Q: What surface does the starting binder cover on this target, an HTH La-type RNA-binding domain-containing protein from Oomycota?

A: A largely helical patch rich in aromatic side chains, plus a loop near the C-terminus. The structures are computed, and each change's effect is deduced from a prediction model's score for the interface, not measured.

Q: The target sequence is: MAICSEFFLSPDNLVRDTFLRQHMDVDGYVPVAFVGSFQSVYSMHQDYPSLLAAMKTSTVLEFDEKNEKVRPADWKKWLWPTADGQYGVPRYIKVTDDASA

The starting 84-residue minibinder is: QSFKEKLIELMELVLKKLPKGSQEENRLKNMINFAKKMSLSHKPLAALKRTFRIGFYPFMSKSEKKRVKRLRKEVVKKVKKENQ

In silico complex, binder last:
């Protein structure tokens, strides 16, 4: 079940959760393992495969199953500015776009 | 020693330095447990390593910062092999 993850990626949370926004990549995604590490999410899914399965059932989060990452539907406005004037961290699990450490 | 084992070892070193009972400590404990249960596929491990670096870099020593950079280079190579 992905209900807790849906809250963390909802506008109600994102308006104040700069830590989460700082992890969003240029396409608005955060890793499933990242959201899964939040205590309330972890308490529901301590098994990573079960968390992935729960993400497939969400109707409000966009799930990139191949790269195991999720984003809210209206993601562009939540992106965090980087030092070089771009918005969002480099794409997760991309070999060529790891410009930041 | 595998990439997964190296990552978990580094995460555990940083965990020892976090304030006991803190949200940071709890989050890193959960990430370590996820890492232990992840498949051998390196795409999810690369994402986890990056999340670890972004969230915990200020708690890392100079030596630990160098290790996370080496882990990034290693996982990039492994992900490339898996994509072939």
């Amino acid at each position: 079940m992905a209900i807790c993850s849906e809250f963390f990626l909802s506008p109600d949370n994102l308006v104040r959760d700069t830590f989460l926004r700082q992890h969003m990549d240029v396409d608005g995604y955060v890793p499933v393992a990242f959201v899964g590490s939040f205590q309330s999410v972890y308490s529901m899914h301590q098994d990573y495969p079960s968390l992935l399965a729960a993400m497939k059932t969400s109707t409000v989060l966009e799930f990139d199953e191949k790269n195991e990452k999720v984003r809210p539907a209206d993601w562009k406005k939540w992106l965090w500015p980087t030092a070089d004037g771009q918005y969002g961290v480099p794409r997760y699990i991309k070999v060529t776009d790891d410009a930041s450490a | 020693q595998s990439f997964k084992e190296k990552l978990i070892e580094l995460m555990e070193l940083v965990l020892k330095k976090l304030p006991k009972g803190s949200q940071e400590e709890n989050r890193l404990k959960n990430m370590i447990n996820f890492a232990k249960k992840m498949s051998l596929s390196h795409k999810p491990l690369a994402a986890l390593k990056r999340t670890f670096r972004i969230g915990f870099y200020p708690f890392m020593s100079k030596s630990e910062k160098k290790r996370v950079k080496r882990l990034r280079k290693e996982v990039v190579k492994k992900v490339k092999k898996e994509n072939q």

What does p.Arg27Glu + p.Arg50Tyr + p.Thr51Ala + p.Ile54Pro do?

A: It is predicted to bind more weakly, and no reliable pose emerges. All four original residues touch the target, with binder Arg50 hydrogen-bonding to the backbone of target Pro90. Proline may also disrupt the binder's third helix.

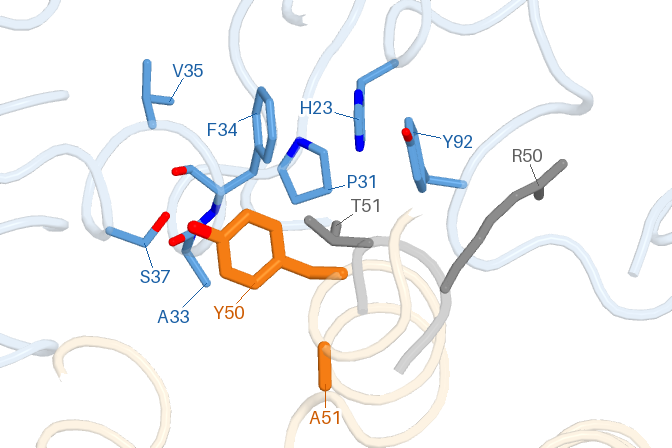
Replacements p.Arg50Tyr + p.Thr51Ala near target His23, Phe34 and Tyr92, with old side chains gray, new ones orange and target residues blue. In every panel, a dashed line is a polar contact in that particular model; the text counts only contacts that most of the models share.

Q: And p.Leu48Ala + p.Thr51Asn + p.Arg72Leu?

A: This is inferior by the score, with an uncertain placement. In the parent sequence, the best so far, Thr51 rests on target Phe34 and Leu48 grazes target Ala33. Smaller or more polar replacements may suit that nonpolar patch less.

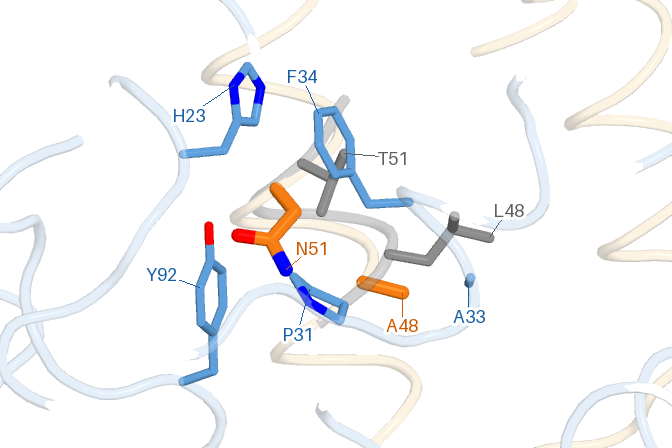
Replacements p.Thr51Asn + p.Leu48Ala near target Ala33 and Phe34.

Q: What about p.Arg27Asn + p.Lys43Pro + p.Pro44Arg?

A: Weaker binding is predicted, without a dependable pose. Binder Arg27 lies against target Phe19, Ser37 and Phe38, a reach asparagine probably lacks, though moving the proline in helix 3 could also matter.

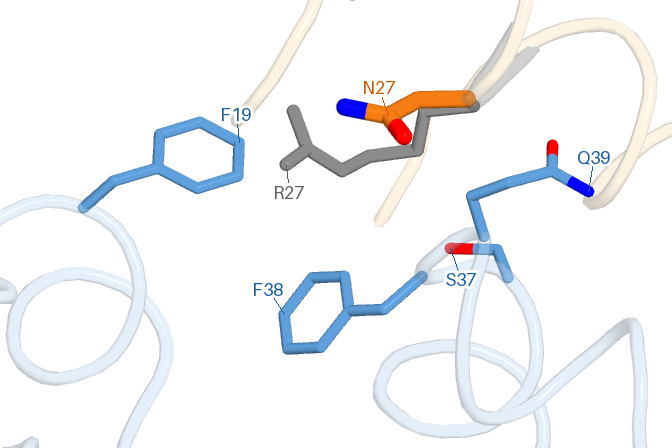
Replacement p.Arg27Asn beside target Phe19, Ser37 and Phe38.

Q: How does p.Lys43Ile + p.Arg50Gln + p.Thr51Ser + p.Gly55Ser fare?

A: It is predicted to bind more tightly and becomes the parent sequence. The binder shifts. Its Ser51 hydrogen-bonds to target His23 through side chain and backbone, while its Gln50 bonds to the backbone of target Gln22 instead of Pro90. Losing binder Lys43 removes a positive charge near target Lys66. Any of these could contribute.

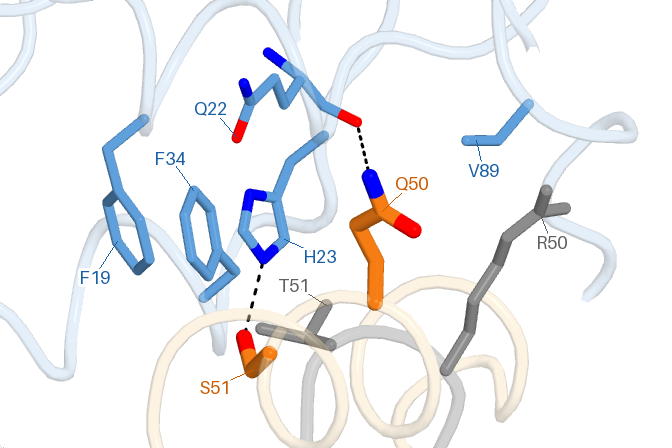
Replacements p.Arg50Gln + p.Thr51Ser near target Gln22, His23 and Val89.

Q: What comes of p.Ser2Asp + p.Asn30Tyr + p.Ala46Val?

A: The score rates it inferior, and its position is unresolved. The parent's Ser2 hydrogen-bonds to target Asp97, which another aspartate might repel. Tyrosine may also fit poorly where binder Asn30 bonds to target Ser37 and Gln39.

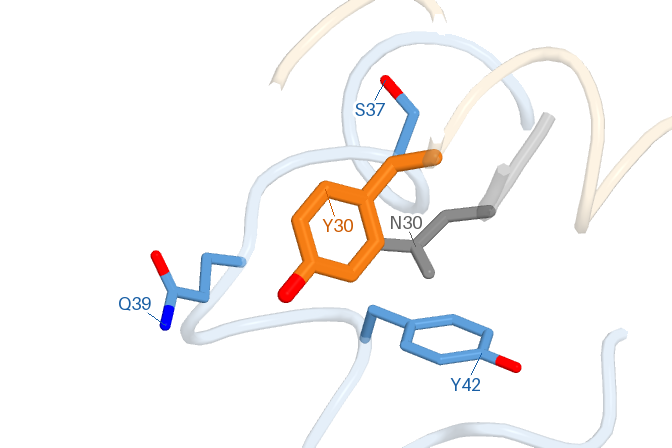
Replacement p.Asn30Tyr beside target Ser37, Gln39 and Tyr42.

Q: And p.Asn30Val + p.Met38Val + p.Ala46Leu?

A: The score is about level, so the parent sequence stays. In a shifted pose, binder Val30 touches target Ser37 without asparagine's hydrogen bonds, and binder positions 38 and 46 leave target Tyr48 and Tyr92. Those contacts appear dispensable here.

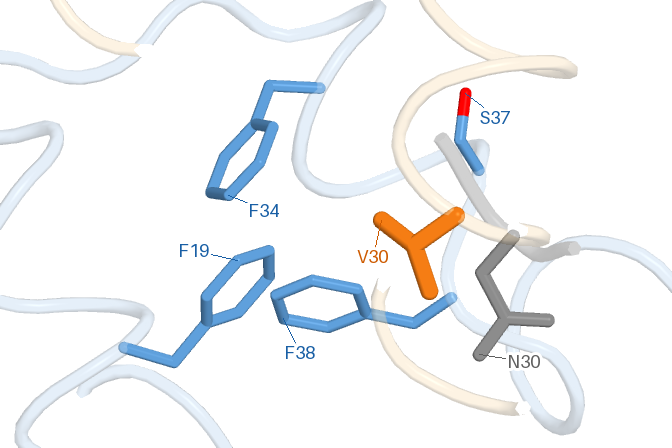
Replacement p.Asn30Val near target Ser37 and Phe38.

Q: What does p.Lys17Asn + p.Asn26Lys bring?

A: It is superior by the score, and both replacements are carried forward. Binder position 17 makes no lasting contact, and 26 only brushes target Gln39, before and after. Binder Pro44 trades target Tyr92 for Ala33, but the contacts offer no clear explanation.

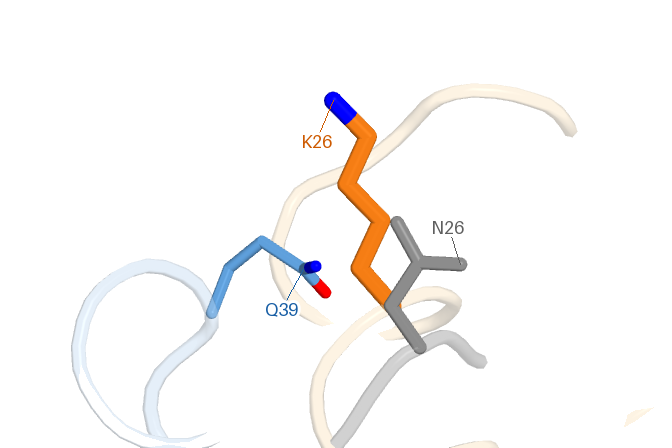
Replacement p.Asn26Lys beside target Gln39.

Q: How about p.Ala46Met + p.Gln50Glu?

A: The pair is predicted to bind more weakly. As the binder shifts, its Glu50 meets target Val89 and Pro90 and loses the bond to Gln22, perhaps because glutamate cannot donate a hydrogen bond as glutamine does. Binder Met46 only skims target Tyr92, where alanine sat snugly.

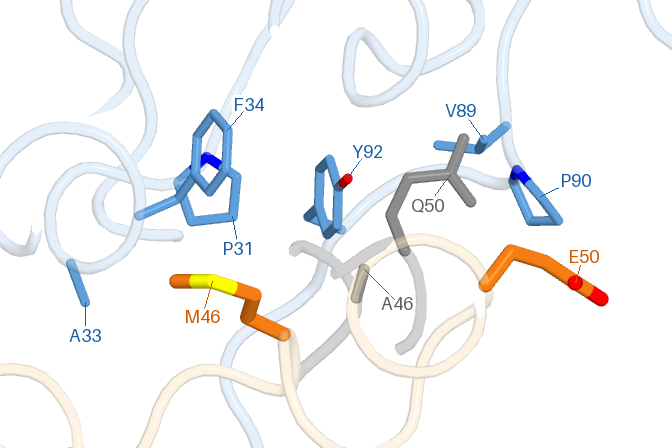
Replacements p.Gln50Glu + p.Ala46Met near target Val89, Pro90 and Tyr92.

Q: What happens with p.Phe34His + p.Ala47Tyr + p.Ser51Asn?

A: It comes out inferior by the score. Binder His34 keeps phenylalanine's neighbours and adds a hydrogen bond to the backbone of target Gly36. However, binder Tyr47 leaves target Pro31 as the pose shifts, and binder Asn51 lacks the backbone bond to target His23. Tyrosine's bulk may displace helix 3.

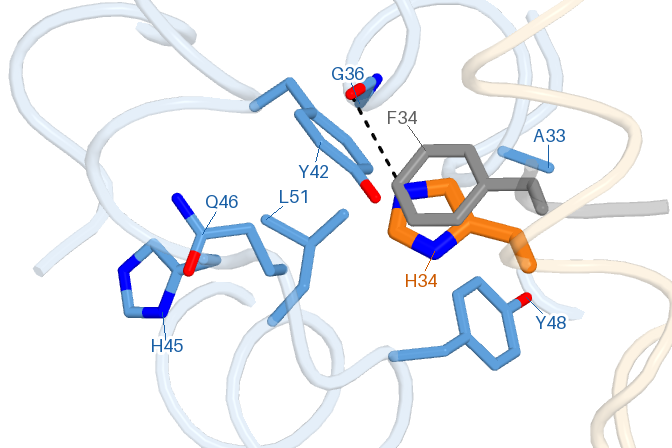
Replacement p.Phe34His among target Gly36, Tyr42 and Tyr48.

Q: And p.Arg27Lys + p.His42Arg + p.Ala47Gly + p.Ser51Asp?

A: Much weaker binding is predicted, with no trustworthy arrangement. The parent uses these positions to contact target Phe19, Lys94, Pro31 and His23, respectively. Arginine might repel that lysine, and glycine could loosen helix 3.

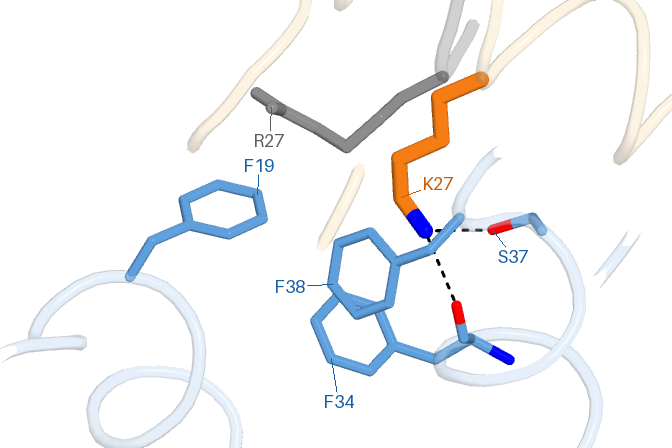
Replacement p.Arg27Lys near target Phe19 and Phe38.

Q: What of p.Ser41Ala + p.Ala46Phe?

A: By the score, it is inferior. Binder Phe46 reaches target Phe19 and Phe34 instead of Tyr92, while binder Pro44 and Ala47 come off target Pro31. The new aromatic packing seemingly fails to offset that shift.

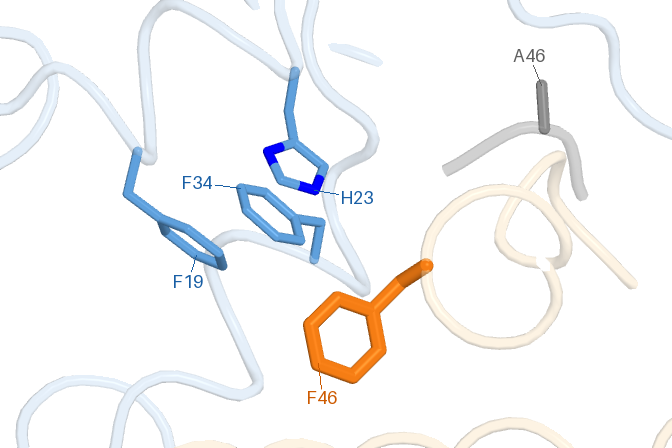
Replacement p.Ala46Phe near target Phe19 and Phe34.

Q: How does p.Phe34Leu + p.Ser51Glu compare?

A: It is predicted to bind more weakly. Binder Leu34 holds target Gly36 and Tyr42 but loses Gln46 and Tyr48, suggesting that a ring fills this site better. Binder Glu51 also gives up serine's hydrogen bonds to target His23.

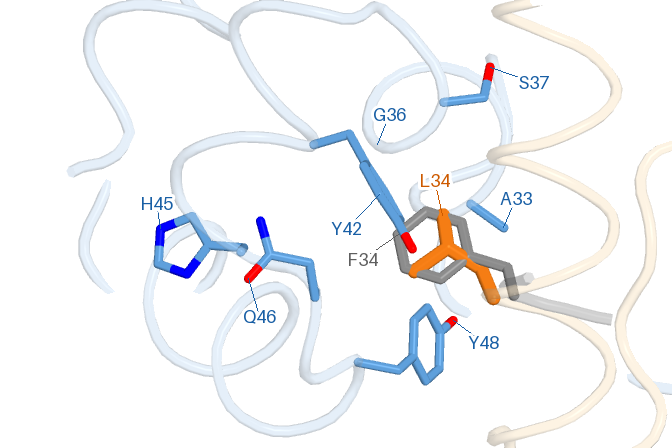
Replacement p.Phe34Leu near target Gly36, Tyr42 and Tyr48.

Q: And p.Lys26Met + p.Ser51Thr + p.Ser55Gly + p.Tyr57Lys?

A: This step is inferior by the score. Binder Met26 gains packing against target Gln39, but the pose moves and binder positions 51 and 55 detach. Losing the bonds to target His23 is one plausible cause.

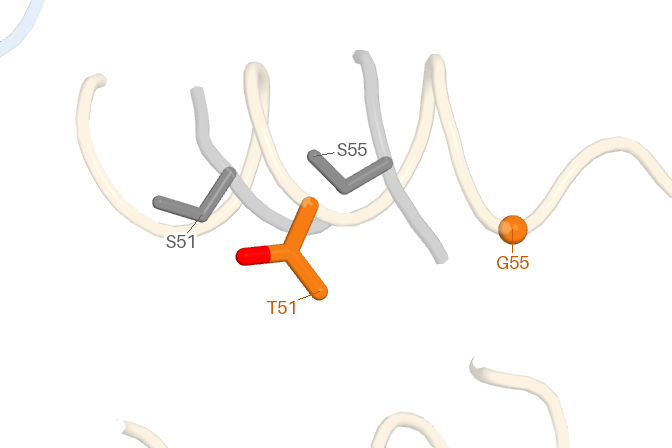
Replacements p.Ser51Thr + p.Ser55Gly, with no target residue near enough to draw.

Q: What follows from p.Ser39Lys + p.His42Tyr + p.Gln50Lys?

A: It is far inferior by the score, and the model cannot place it with confidence. The parent's His42 lies against target Lys94, and its Gln50 engages target Gln22 and His23. Disturbing either could contribute.

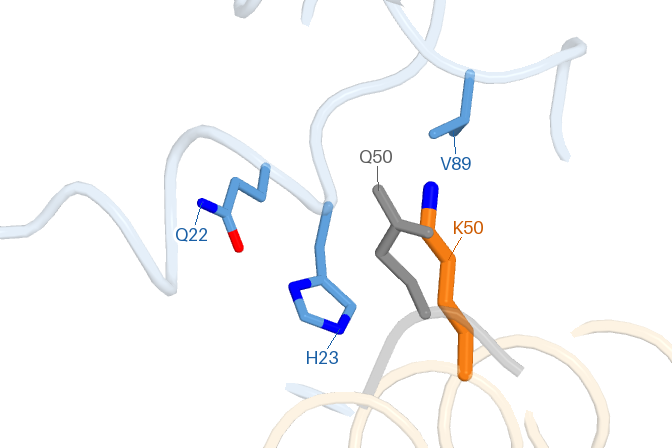
Replacement p.Gln50Lys near target Gln22, His23 and Val89.

Q: What about p.Leu7Phe + p.Glu24Ser + p.Pro44Ala?

A: It is predicted to bind much more tightly and becomes the parent sequence. Binder Ala44 sits against target Tyr48, whereas proline touched Pro31 and Ala33. In the shifted pose, binder Phe34 gains target Ala33, and binder Met38 gains target Tyr42 and Gln46. Removing proline may let helix 3 reseat, but binder positions 7 and 24, though without steady target contact, could act indirectly.

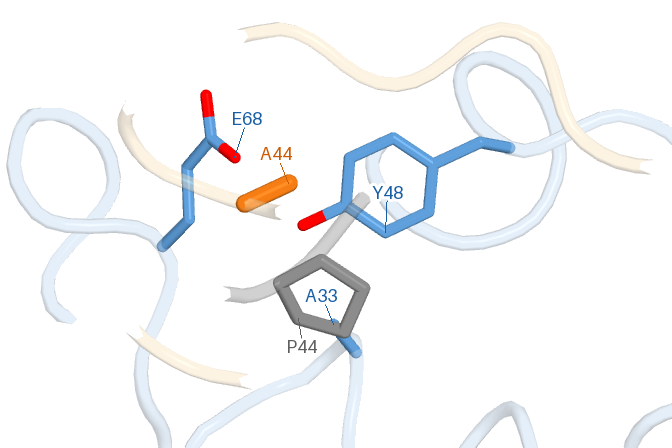
Replacement p.Pro44Ala near target Ala33 and Tyr48.

Q: And p.Phe34Asn + p.Lys37Tyr + p.Ile43Ala + p.Ala47Asn?

A: The prediction is for far weaker binding. Binder Asn34 hydrogen-bonds to the backbone of target Ala33 but abandons Gly36, Tyr42 and Tyr48. Binder Tyr37 only grazes target Tyr42, and binder Ala43 loses target Glu68 and Val95. New hydrogen bonds apparently cannot repay so much lost packing.

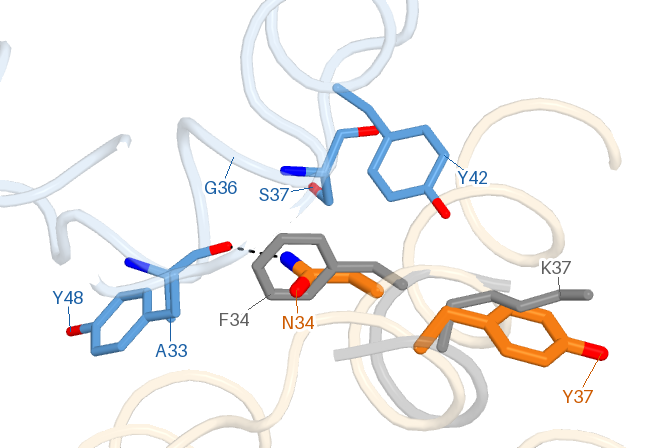
Replacements p.Phe34Asn + p.Lys37Tyr near target Ala33, Tyr42 and Tyr48.

Q: What does p.Ser39Lys + p.Ile43Val + p.Leu48Phe + p.Ile54Glu do?

A: The score marks it as greatly inferior. Binder Phe48 adds contact with target Phe34, but the pose shifts and binder Val43 loses target Glu68 and Val95. Binder Glu54 scarcely reaches target His23, where isoleucine also covered Val89 and Tyr92. A charge probably suits that nonpolar spot poorly.

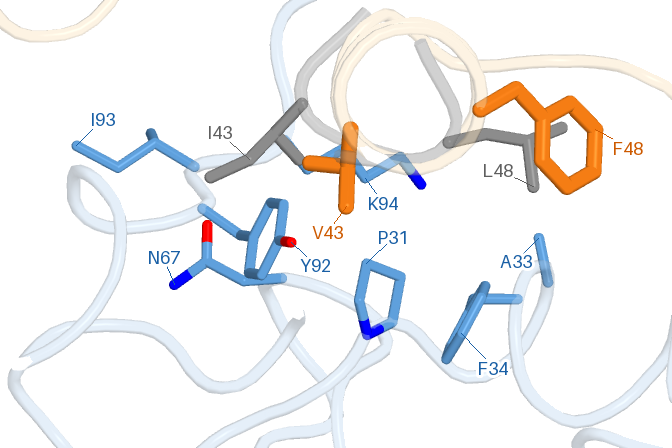
Replacements p.Ile43Val + p.Leu48Phe near target Ala33, Phe34 and Lys94.

Q: Which design is best overall?

A: The one carrying p.Leu7Phe + p.Lys17Asn + p.Glu24Ser + p.Asn26Lys + p.Lys43Ile + p.Pro44Ala + p.Arg50Gln + p.Thr51Ser + p.Gly55Ser. It is predicted to bind far more tightly than the start, with a confidently modelled interface.

Its sequence is: QSFKEKFIELMELVLKNLPKGSQSEKRLKNMINFAKKMSLSHIALAALKQSFRISFYPFMSKSEKKRVKRLRKEVVKKVKKENQ

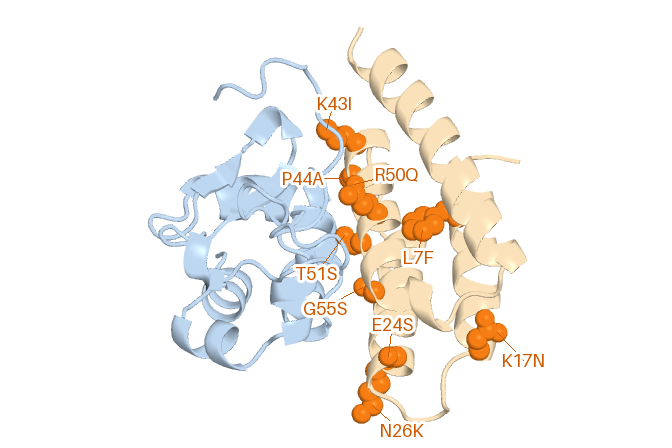
The final complex, target pale blue and binder pale orange, with side chains that differ from the start as orange spheres.

Q: What does this target want from a binder?

A: The predictions favor nonpolar packing around target Tyr42 and Tyr48, supplied by an aromatic ring at binder position 34, methionine at 38 and alanine at 44. On the binder's third helix, they favor small Ala47 against target Pro31, Leu48 against target Ala33, and isoleucines at 43 and 54 against target Val95 and Tyr92, respectively.

The favored polar contacts come from neutral side chains: binder Ser51 and Ser55 hydrogen-bond to target His23, and binder Gln50 ends up bonded to the backbone of target Pro90. Binder Arg27 supplies a long side chain against target Phe19.

The predictions disfavor designs that shrink binder Phe34, add bulk at 47, or put acidic residues at 50, 51 or 54. Every step combines replacements, so each single-position preference remains an inference.